The target is the NadR/Ttd14 AAA domain-containing protein from Gammaproteobacteria.

Target sequence: MVKPVFLGVTGTHSTGKSTFCEALKVSLECKGICVATIPSFGKLAVQQGIPLLTQHTYDSTMWFIDRTLEAQRTAADSAEVILVDRPIIDAVAYWNAAVEHRGKPAPMHQVDAVKSLITSQLPGYTTIVATRLDSSIALGPGRDTNLPFRASVDSHLHQILSDFGIQHQMLVPDVRDALLDSLHTQILRKLEHL

Starting minibinder: PSDEELLKEGTRVLKEVYEYYDEDAKKMEDDLFWLWFYEYQRAIRVAAREYLGVSDEEFLKIVFTSDKEQLLDFLLEIARAG

Structure prediction before any mutation:
Amino acid sequence: MVKPVFLGVTGTHSTGKSTFCEALKVSLECKGICVATIPSFGKLAVQQGIPLLTQHTYDSTMWFIDRTLEAQRTAADSAEVILVDRPIIDAVAYWNAAVEHRGKPAPMHQVDAVKSLITSQLPGYTTIVATRLDSSIALGPGRDTNLPFRASVDSHLHQILSDFGIQHQMLVPDVRDALLDSLHTQILRKLEHL
Amino acid sequence: PSDEELLKEGTRVLKEVYEYYDEDAKKMEDDLFWLWFYEYQRAIRVAAREYLGVSDEEFLKIVFTSDKEQLLDFLLEIARAG
């Protein structure tokens, strides 16, 4: 079995992750590559009553992690490239932001369990693309809910990338098209060597 | 927050949806939309009950079974009734 190429796009909400994933998917599919996209699980979480945002719990975090890893395993059976909109570190960033917001430290065994999952799972990614909050970009009327929390998630996410030494490329508006083209080429070359 | 405070908040956010429904609401990323809805769902639920007589149980069924566009149509219905 040939191991698929995993590419993750990480970042706080509304920073262009899903749009970038879709653009890359289309580009690769035009070359006849079998691509799977693992969506963020926000819709399902709301529908199933999973505590989110400032209410994000350890159980919420594990719910996201478990669903993400299961979706990755399932996609690996049939896809050559797997685009992950929110690798598991995103759920951890929301948890860290929520813990900070509530002001109660998480139990050490929970912190250790989450750290162990990051360490074991993130090396399986060929590429991580990280977005960054740009506060100068407006979300639109009625969309500016809990902006301090959104910024906290961005900060915690980039702290995780630093603390765990996760190599990544930055997705910023100025380089979006160049990055997309570069990743397309990198992925094609990796598939040719598999 | 009280039901009165939740109704006031729900009415406000639904007015914004009504004003921007066809242009900005449909263009909102799914990720942002569902987190926005999560943040305001208690307020929206109180507004749905007050303006349409929708029970809490029915509200949850609508949320569970709706995609984004279906849920936006429901939100618009509440806004028109309020």
């Amino acid at each position: 079995m040939v191991k698929p190429v995993f590419l993750g796009v990480t970042g706080t909400h509304s920073t262009g992750k899903s749009t970038f994933c879709e653009a890359l998917k289309v580009s690769l599919e035009c070359k006849g590559i079998c691509v799977a996209t693992i969506p963020s699980f926000g819709k399902l979480a709301v529908q199933q009553g999973i505590p989110l945002l400032t209410q994000h719990t350890y159980d919420s975090t594990m719910w996201f992690i478990d669903r993400t890893l299961e979706a990755q395993r399932t996609a690996a059976d049939s896809a050559e490239v797997i685009l992950v909109d929110r690798p598991i570190i995103d759920a951890v960033a929301y948890w860290n932001a929520a813990v900070e917001h509530r002001g109660k430290p998480a139990p050490m065994h929970q912190v250790d369990a989450v750290k162990s999952l990051i360490t074991s799972q993130l090396p399986g990614y060929t590429t991580i693309v990280a977005t960054r909050l740009d506060s100068s970009i407006a979300l639109g009327p009625g969309r500016d809910t809990n902006l301090p929390f959104r910024a906290s998630v961005d900060s915690h996410l980039h702290q995780i990338l630093s603390d765990f030494g996760i190599q990544h490329q930055m997705l910023v508006p100025d380089v979006r098209d160049a990055l997309l083209d570069s990743l397309h080429t990198q992925i094609l070359r990796k598939l040719e060597h598999l | 927050p009280s039901d009165e405070e939740l109704l006031k908040e729900g009415t406000r956010v639904l007015k914004e949806v009504y004003e921007y429904y066809d242009e900005d609401a449909k263009k909102m990323e799914d990720d942002l939309f569902w987190l926005w809805f999560y943040e305001y769902q208690r307020a929206i639920r109180v507004a749905a009950r007050e303006y349409l007589g929708v029970s809490d149980e029915e509200f949850l069924k609508i949320v569970f079974t709706s995609d984004k566009e279906q849920l936006l149509d429901f939100l618009l219905e509440i806004a028109r009734a309020g």

All structures and outcomes here are computational predictions, judged at the binding interface rather than measured.

Q: The binder's loop residue Ser66 hydrogen-bonds through its backbone to target Gln47. Is any binding benefit predicted from S66E?

A: None. It is a large predicted liability, so the starting design remains the reference, the best so far. The mutant cannot be placed reliably on the target. Glutamate has the same backbone, so its extra bulk or charge may be the problem.

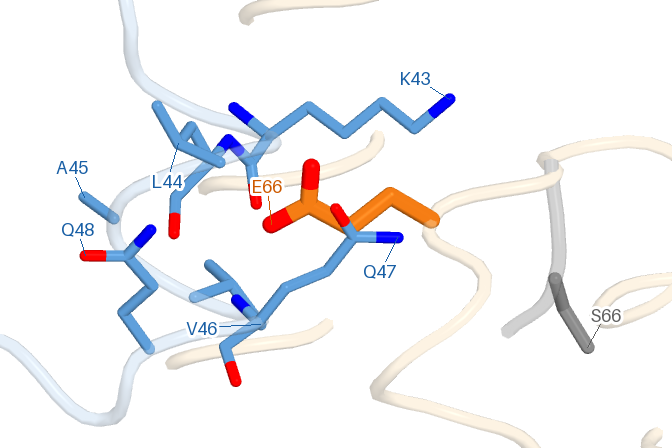
S66E overlaid on the reference pose near target Lys43 through Gln48, with the old side chain gray, the new one orange and target residues blue. Each close-up shows one of several predicted models, with close polar atoms joined by dashes; the text follows the consensus of the predictions, so the two can differ.

Q: Phe64, in binder helix 3, rests against target Gln47 and makes a backbone hydrogen bond to it. Would F64Q strengthen the binder's grip?

A: Yes, it strengthens predicted binding, and this mutant becomes the reference. Gln64 keeps the hydrogen bond but gives up the packing. Elsewhere, binder Asp31 gains a hydrogen bond to the backbone of target Ser14, and binder Leu35 meets target Leu52. A polar amide may suit this spot better than an aromatic ring.

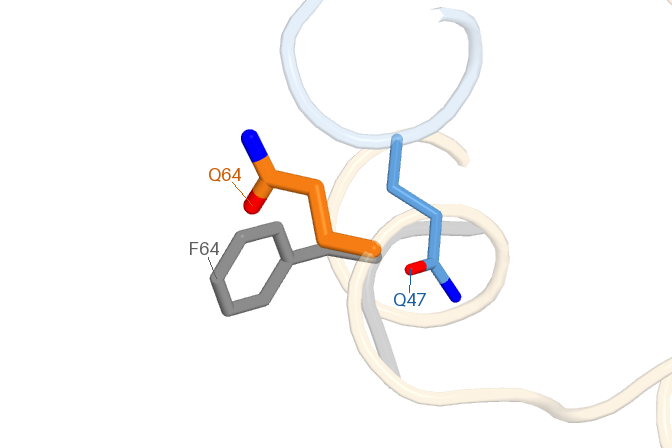
F64Q beside target Gln47.

Q: Tyr38, in binder helix 2, nestles against target Val46, Pro51, Leu52 and Leu53, hydrogen-bonding to the Leu52 backbone and to Gln55. What is the impact of Y38M on binding strength?

A: Predicted strength decreases sharply, and Tyr38 stays. No dependable bound arrangement emerges. Methionine is hydrophobic, but probably cannot replace both the ring's broad surface and the hydroxyl's hydrogen bonding.

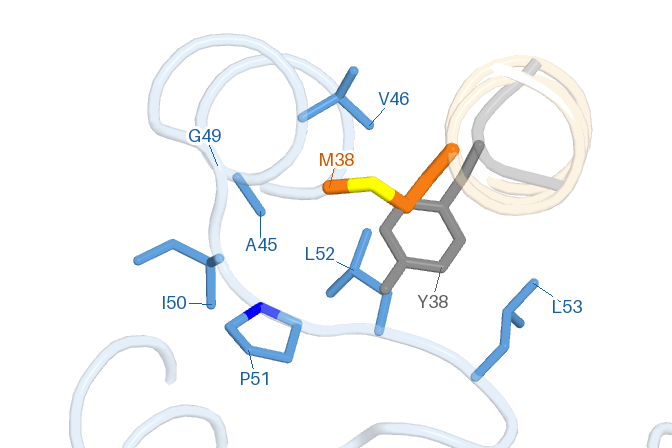
Y38M among target Val46, Pro51, Leu52 and Leu53.

Q: Trp36, in binder helix 2, hydrogen-bonds to the backbone of target Gly142 and lies against Arg143. Would W36K tighten or loosen the grip?

A: Loosen it greatly, in the prediction, so the reference stands. The binder's placement becomes uncertain. Lysine lacks the flat indole ring, and its positive charge may be unwelcome beside target Arg143.

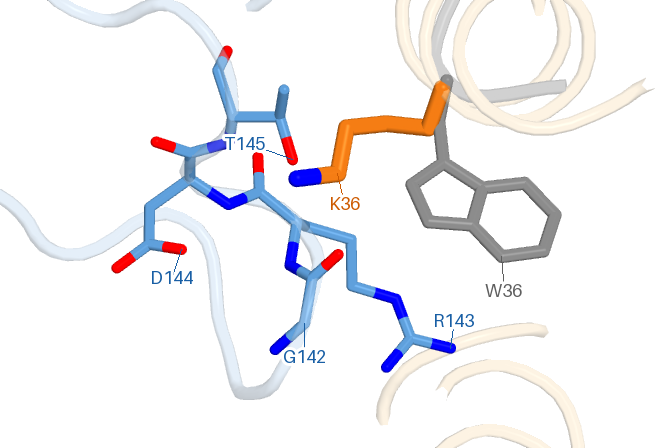
W36K overlaid on the reference pose near target Gly142, Arg143, Asp144 and Thr145.

Q: Is there any binding benefit from W36D, which replaces that same tryptophan beside target Gly142 and Arg143?

A: None. It is a severe predicted liability, and Trp36 stays. Again the complex cannot be modelled with confidence. Since both charges fare badly, losing the indole's bulk and hydrogen bond is the likelier explanation.

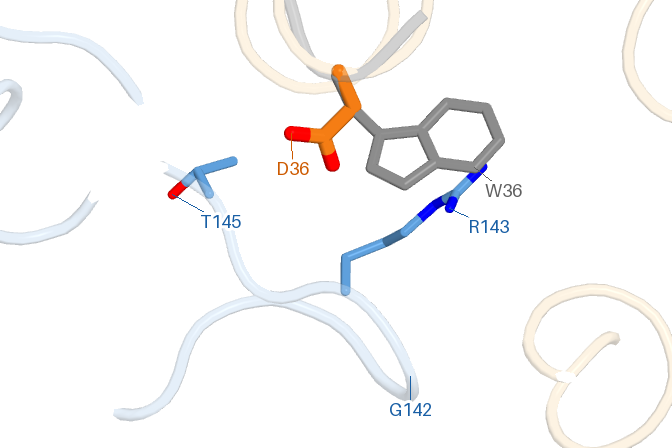
W36D near target Gly142, Arg143 and Thr145.

Q: Binder Tyr38 covers the target's hydrophobic patch around Leu52 and hydrogen-bonds there. Would Y38L strengthen the grip?

A: No, it greatly weakens the predicted grip and is dropped. As with methionine, no trustworthy binding position is found. Hydrophobicity alone seems insufficient, though neither mutant separates the value of the ring from that of its hydroxyl.

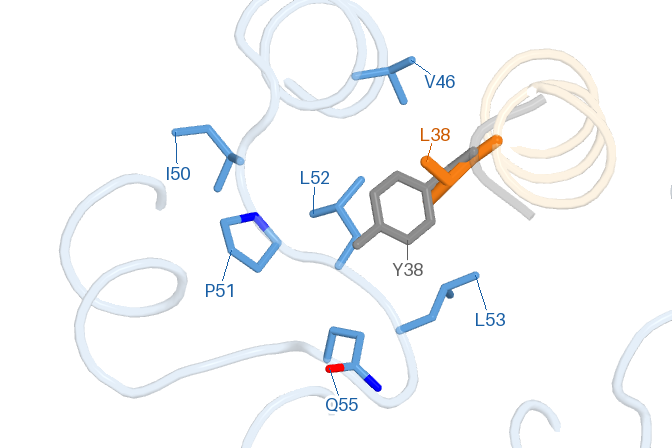
Y38L among target Val46, Pro51, Leu52, Leu53 and Gln55.

Q: Gln64, in binder helix 3, makes a backbone hydrogen bond to target Gln47. How does Q64L affect binding strength?

A: Computed strength decreases steeply, so Gln64 stays. Leucine keeps that bond and packs against Gln47, but binder Ser66 loses its own bond there. Binder Asp31 trades contacts with target His13 and Ser14 for a hydrogen bond to Ser40. Both leucine and phenylalanine trail glutamine, suggesting that polarity matters more here than added packing.

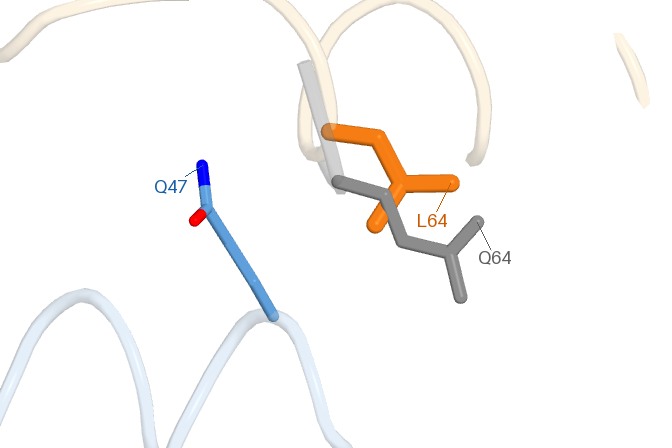
Q64L beside target Gln47.

Q: Glu16, in binder helix 1, only grazes target Pro141 and Gly142. Would E16M tighten or loosen the grip?

A: Neither, by prediction, and the reference is unchanged. Met16 brushes Gly142, while binder Leu35 loses contact with target Leu52. Position 16 is probably too peripheral to matter much.

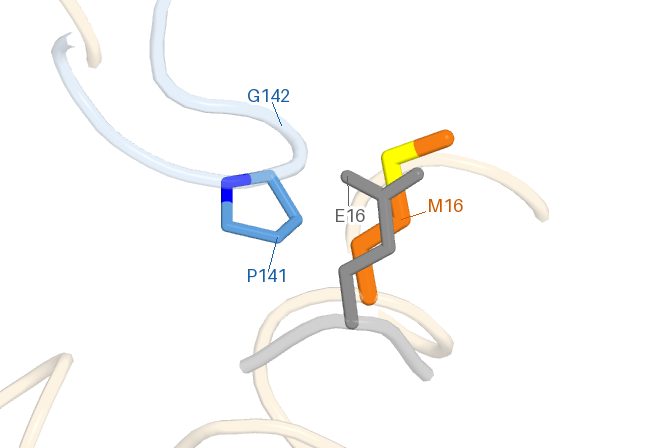
E16M near target Pro141 and Gly142.

Q: Is there any binding benefit from E16D, which shortens the same glutamate at the fringe of target Pro141 and Gly142?

A: No predicted benefit, no harm, so Glu16 stays. Asp16 just reaches Gly142. Keeping the charge and removing it give similar results, which fits a tolerant edge position.

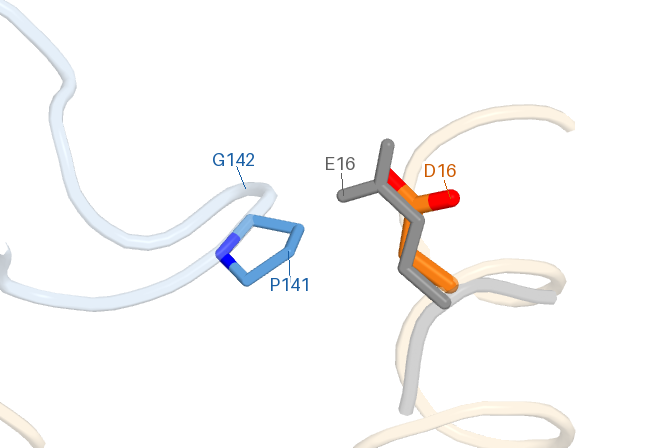
E16D near target Pro141 and Gly142.

Q: Leu32, in binder helix 2, sits against target Ser14, Leu139 and Arg143. Would L32D strengthen the grip?

A: Yes, it strengthens modelled binding, making F64Q+L32D the reference. Asp32 leaves Leu139 and Arg143 but still touches Ser14 and now hydrogen-bonds to its backbone. Binder Glu29 shifts from target Ser14 to Ser18 and Thr19, hydrogen-bonding to the latter, while binder Asp31 loses its contacts with target His13 and Ser14. Backbone NH groups are good partners for a carboxylate, which may explain the preference for aspartate at this loop.

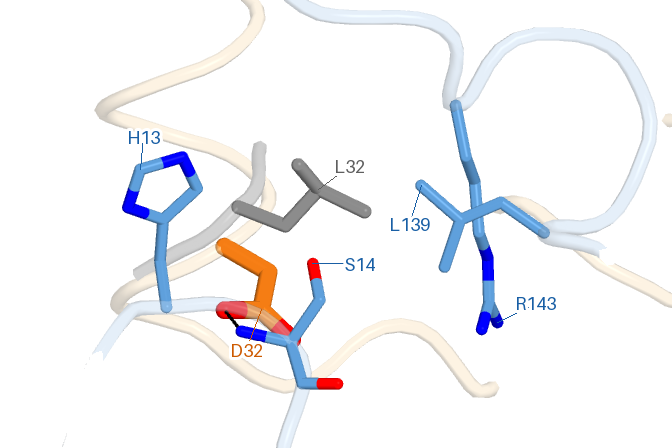
L32D among target His13, Ser14, Leu139 and Arg143.

Q: Ala25, in binder helix 1, has no consistent contact with the target. What does A25Y do to binding strength?

A: Predicted strength increases, and F64Q+L32D+A25Y becomes the reference. Tyr25 only skims target Pro141 and Gly142, so the contacts do not clearly explain the gain.

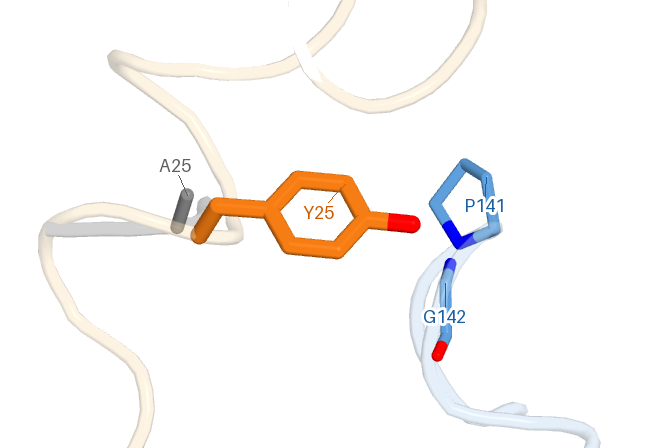
A25Y near target Pro141 and Gly142.

Q: Val63, in binder helix 3, hydrogen-bonds through its backbone to target Gln47. Would V63I tighten or loosen the grip?

A: Neither is expected, so Val63 stays. Ile63 keeps the bond and adds packing against Gln47. The backbone, common to both residues, probably supplies the useful interaction.

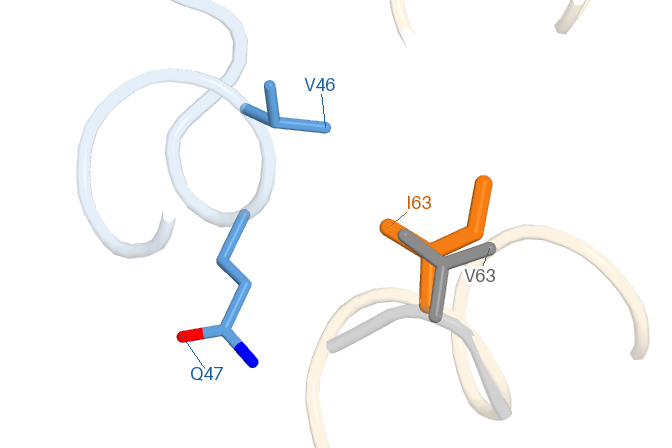
V63I beside target Val46 and Gln47.

Q: The binder's Ala47, in helix 2, makes no lasting target contact. Is there any binding benefit from A47S?

A: No benefit or harm is predicted, and the reference holds. Serine also finds no steady partner on the target. Binder Tyr40 loses its packing against target Thr145, apparently at little cost.

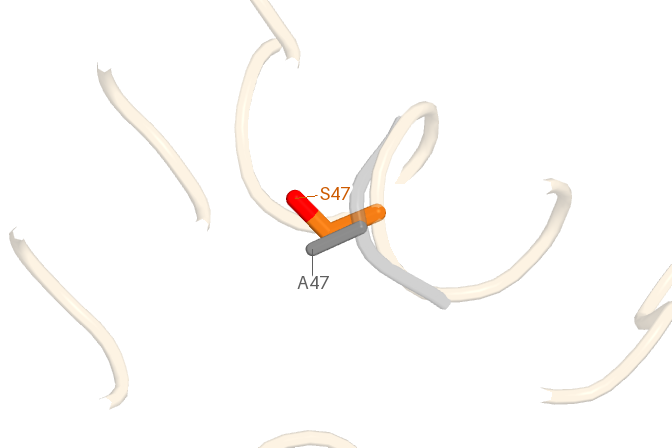
A47S, with no target residue close enough to draw.

Q: Arg49, also in binder helix 2, does not regularly touch the target. Would R49K strengthen the grip?

A: No, predicted binding stays roughly where it was, and Arg49 is kept. Lysine preserves the charge and likewise stays out of the interface, which probably explains the tolerance.

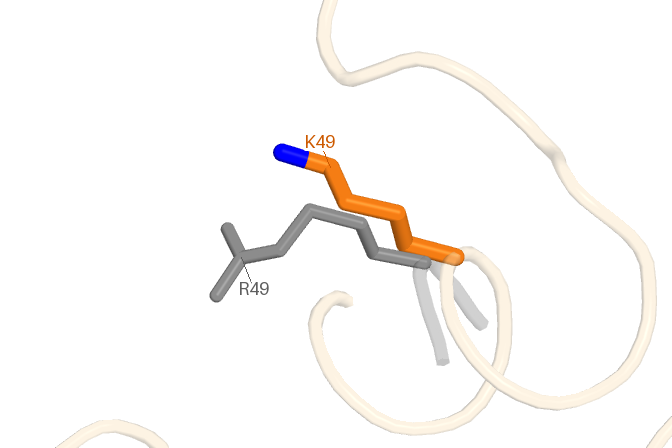
R49K, with no target residue near enough to show.

Q: Glu39, in binder helix 2, leans on target Leu53 and Thr145. What is the impact of E39Q on binding strength?

A: Computed strength is essentially unaffected, so Glu39 stays. Gln39 still touches Leu53, but both it and binder Tyr40 lose contact with target Thr145. Neither the charge nor that packing seems essential.

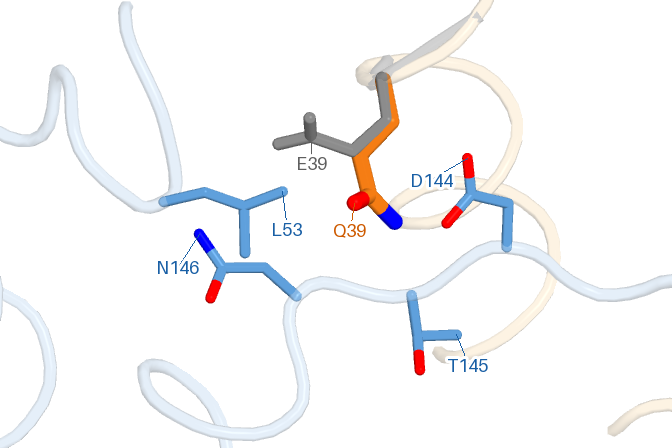
E39Q near target Leu53, Asp144, Thr145 and Asn146.

The best design overall is F64Q+L32D+A25Y, with a confidently modelled interface and far better predicted binding than the start.

Final sequence: PSDEELLKEGTRVLKEVYEYYDEDYKKMEDDDFWLWFYEYQRAIRVAAREYLGVSDEEFLKIVQTSDKEQLLDFLLEIARAG

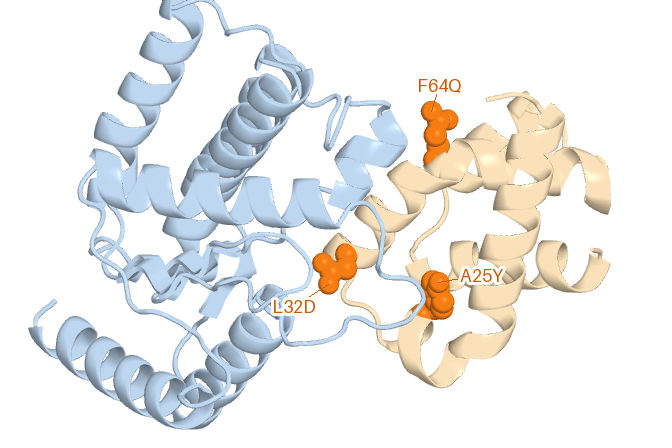
The final complex, with the target pale blue, the binder pale orange and the side chains changed by F64Q+L32D+A25Y as orange spheres.

The predictions favor a binder whose helix 2 carries most of the interface. Binder Trp34, Leu35, Phe37 and Tyr38 cover the hydrophobic surface around target Val46 and Leu53, with tyrosine supplying hydrogen bonds as well as a ring. Tryptophan is favored at binder position 36, although it is not among the final model's steady contacts.

Acidic side chains suit the polar part of the site: binder Asp32 bonds to the target's Ser14 backbone, Glu29 bonds to target Ser18 and Thr19, and Asp31 forms a salt bridge with target Arg86. Of these, only position 32 is tested directly. The backbones of binder residues 63, 64 and 66 hold target Gln47, with polar glutamine favored at 64 and small serine at 66. Tyrosine is preferred to alanine at binder position 25, while 16, 39, 47, 49 and 63 tolerate the changes tried.

The predictions argue against methionine or leucine at binder position 38, either charge at 36, glutamate at 66, and hydrophobic leucine or phenylalanine at 64.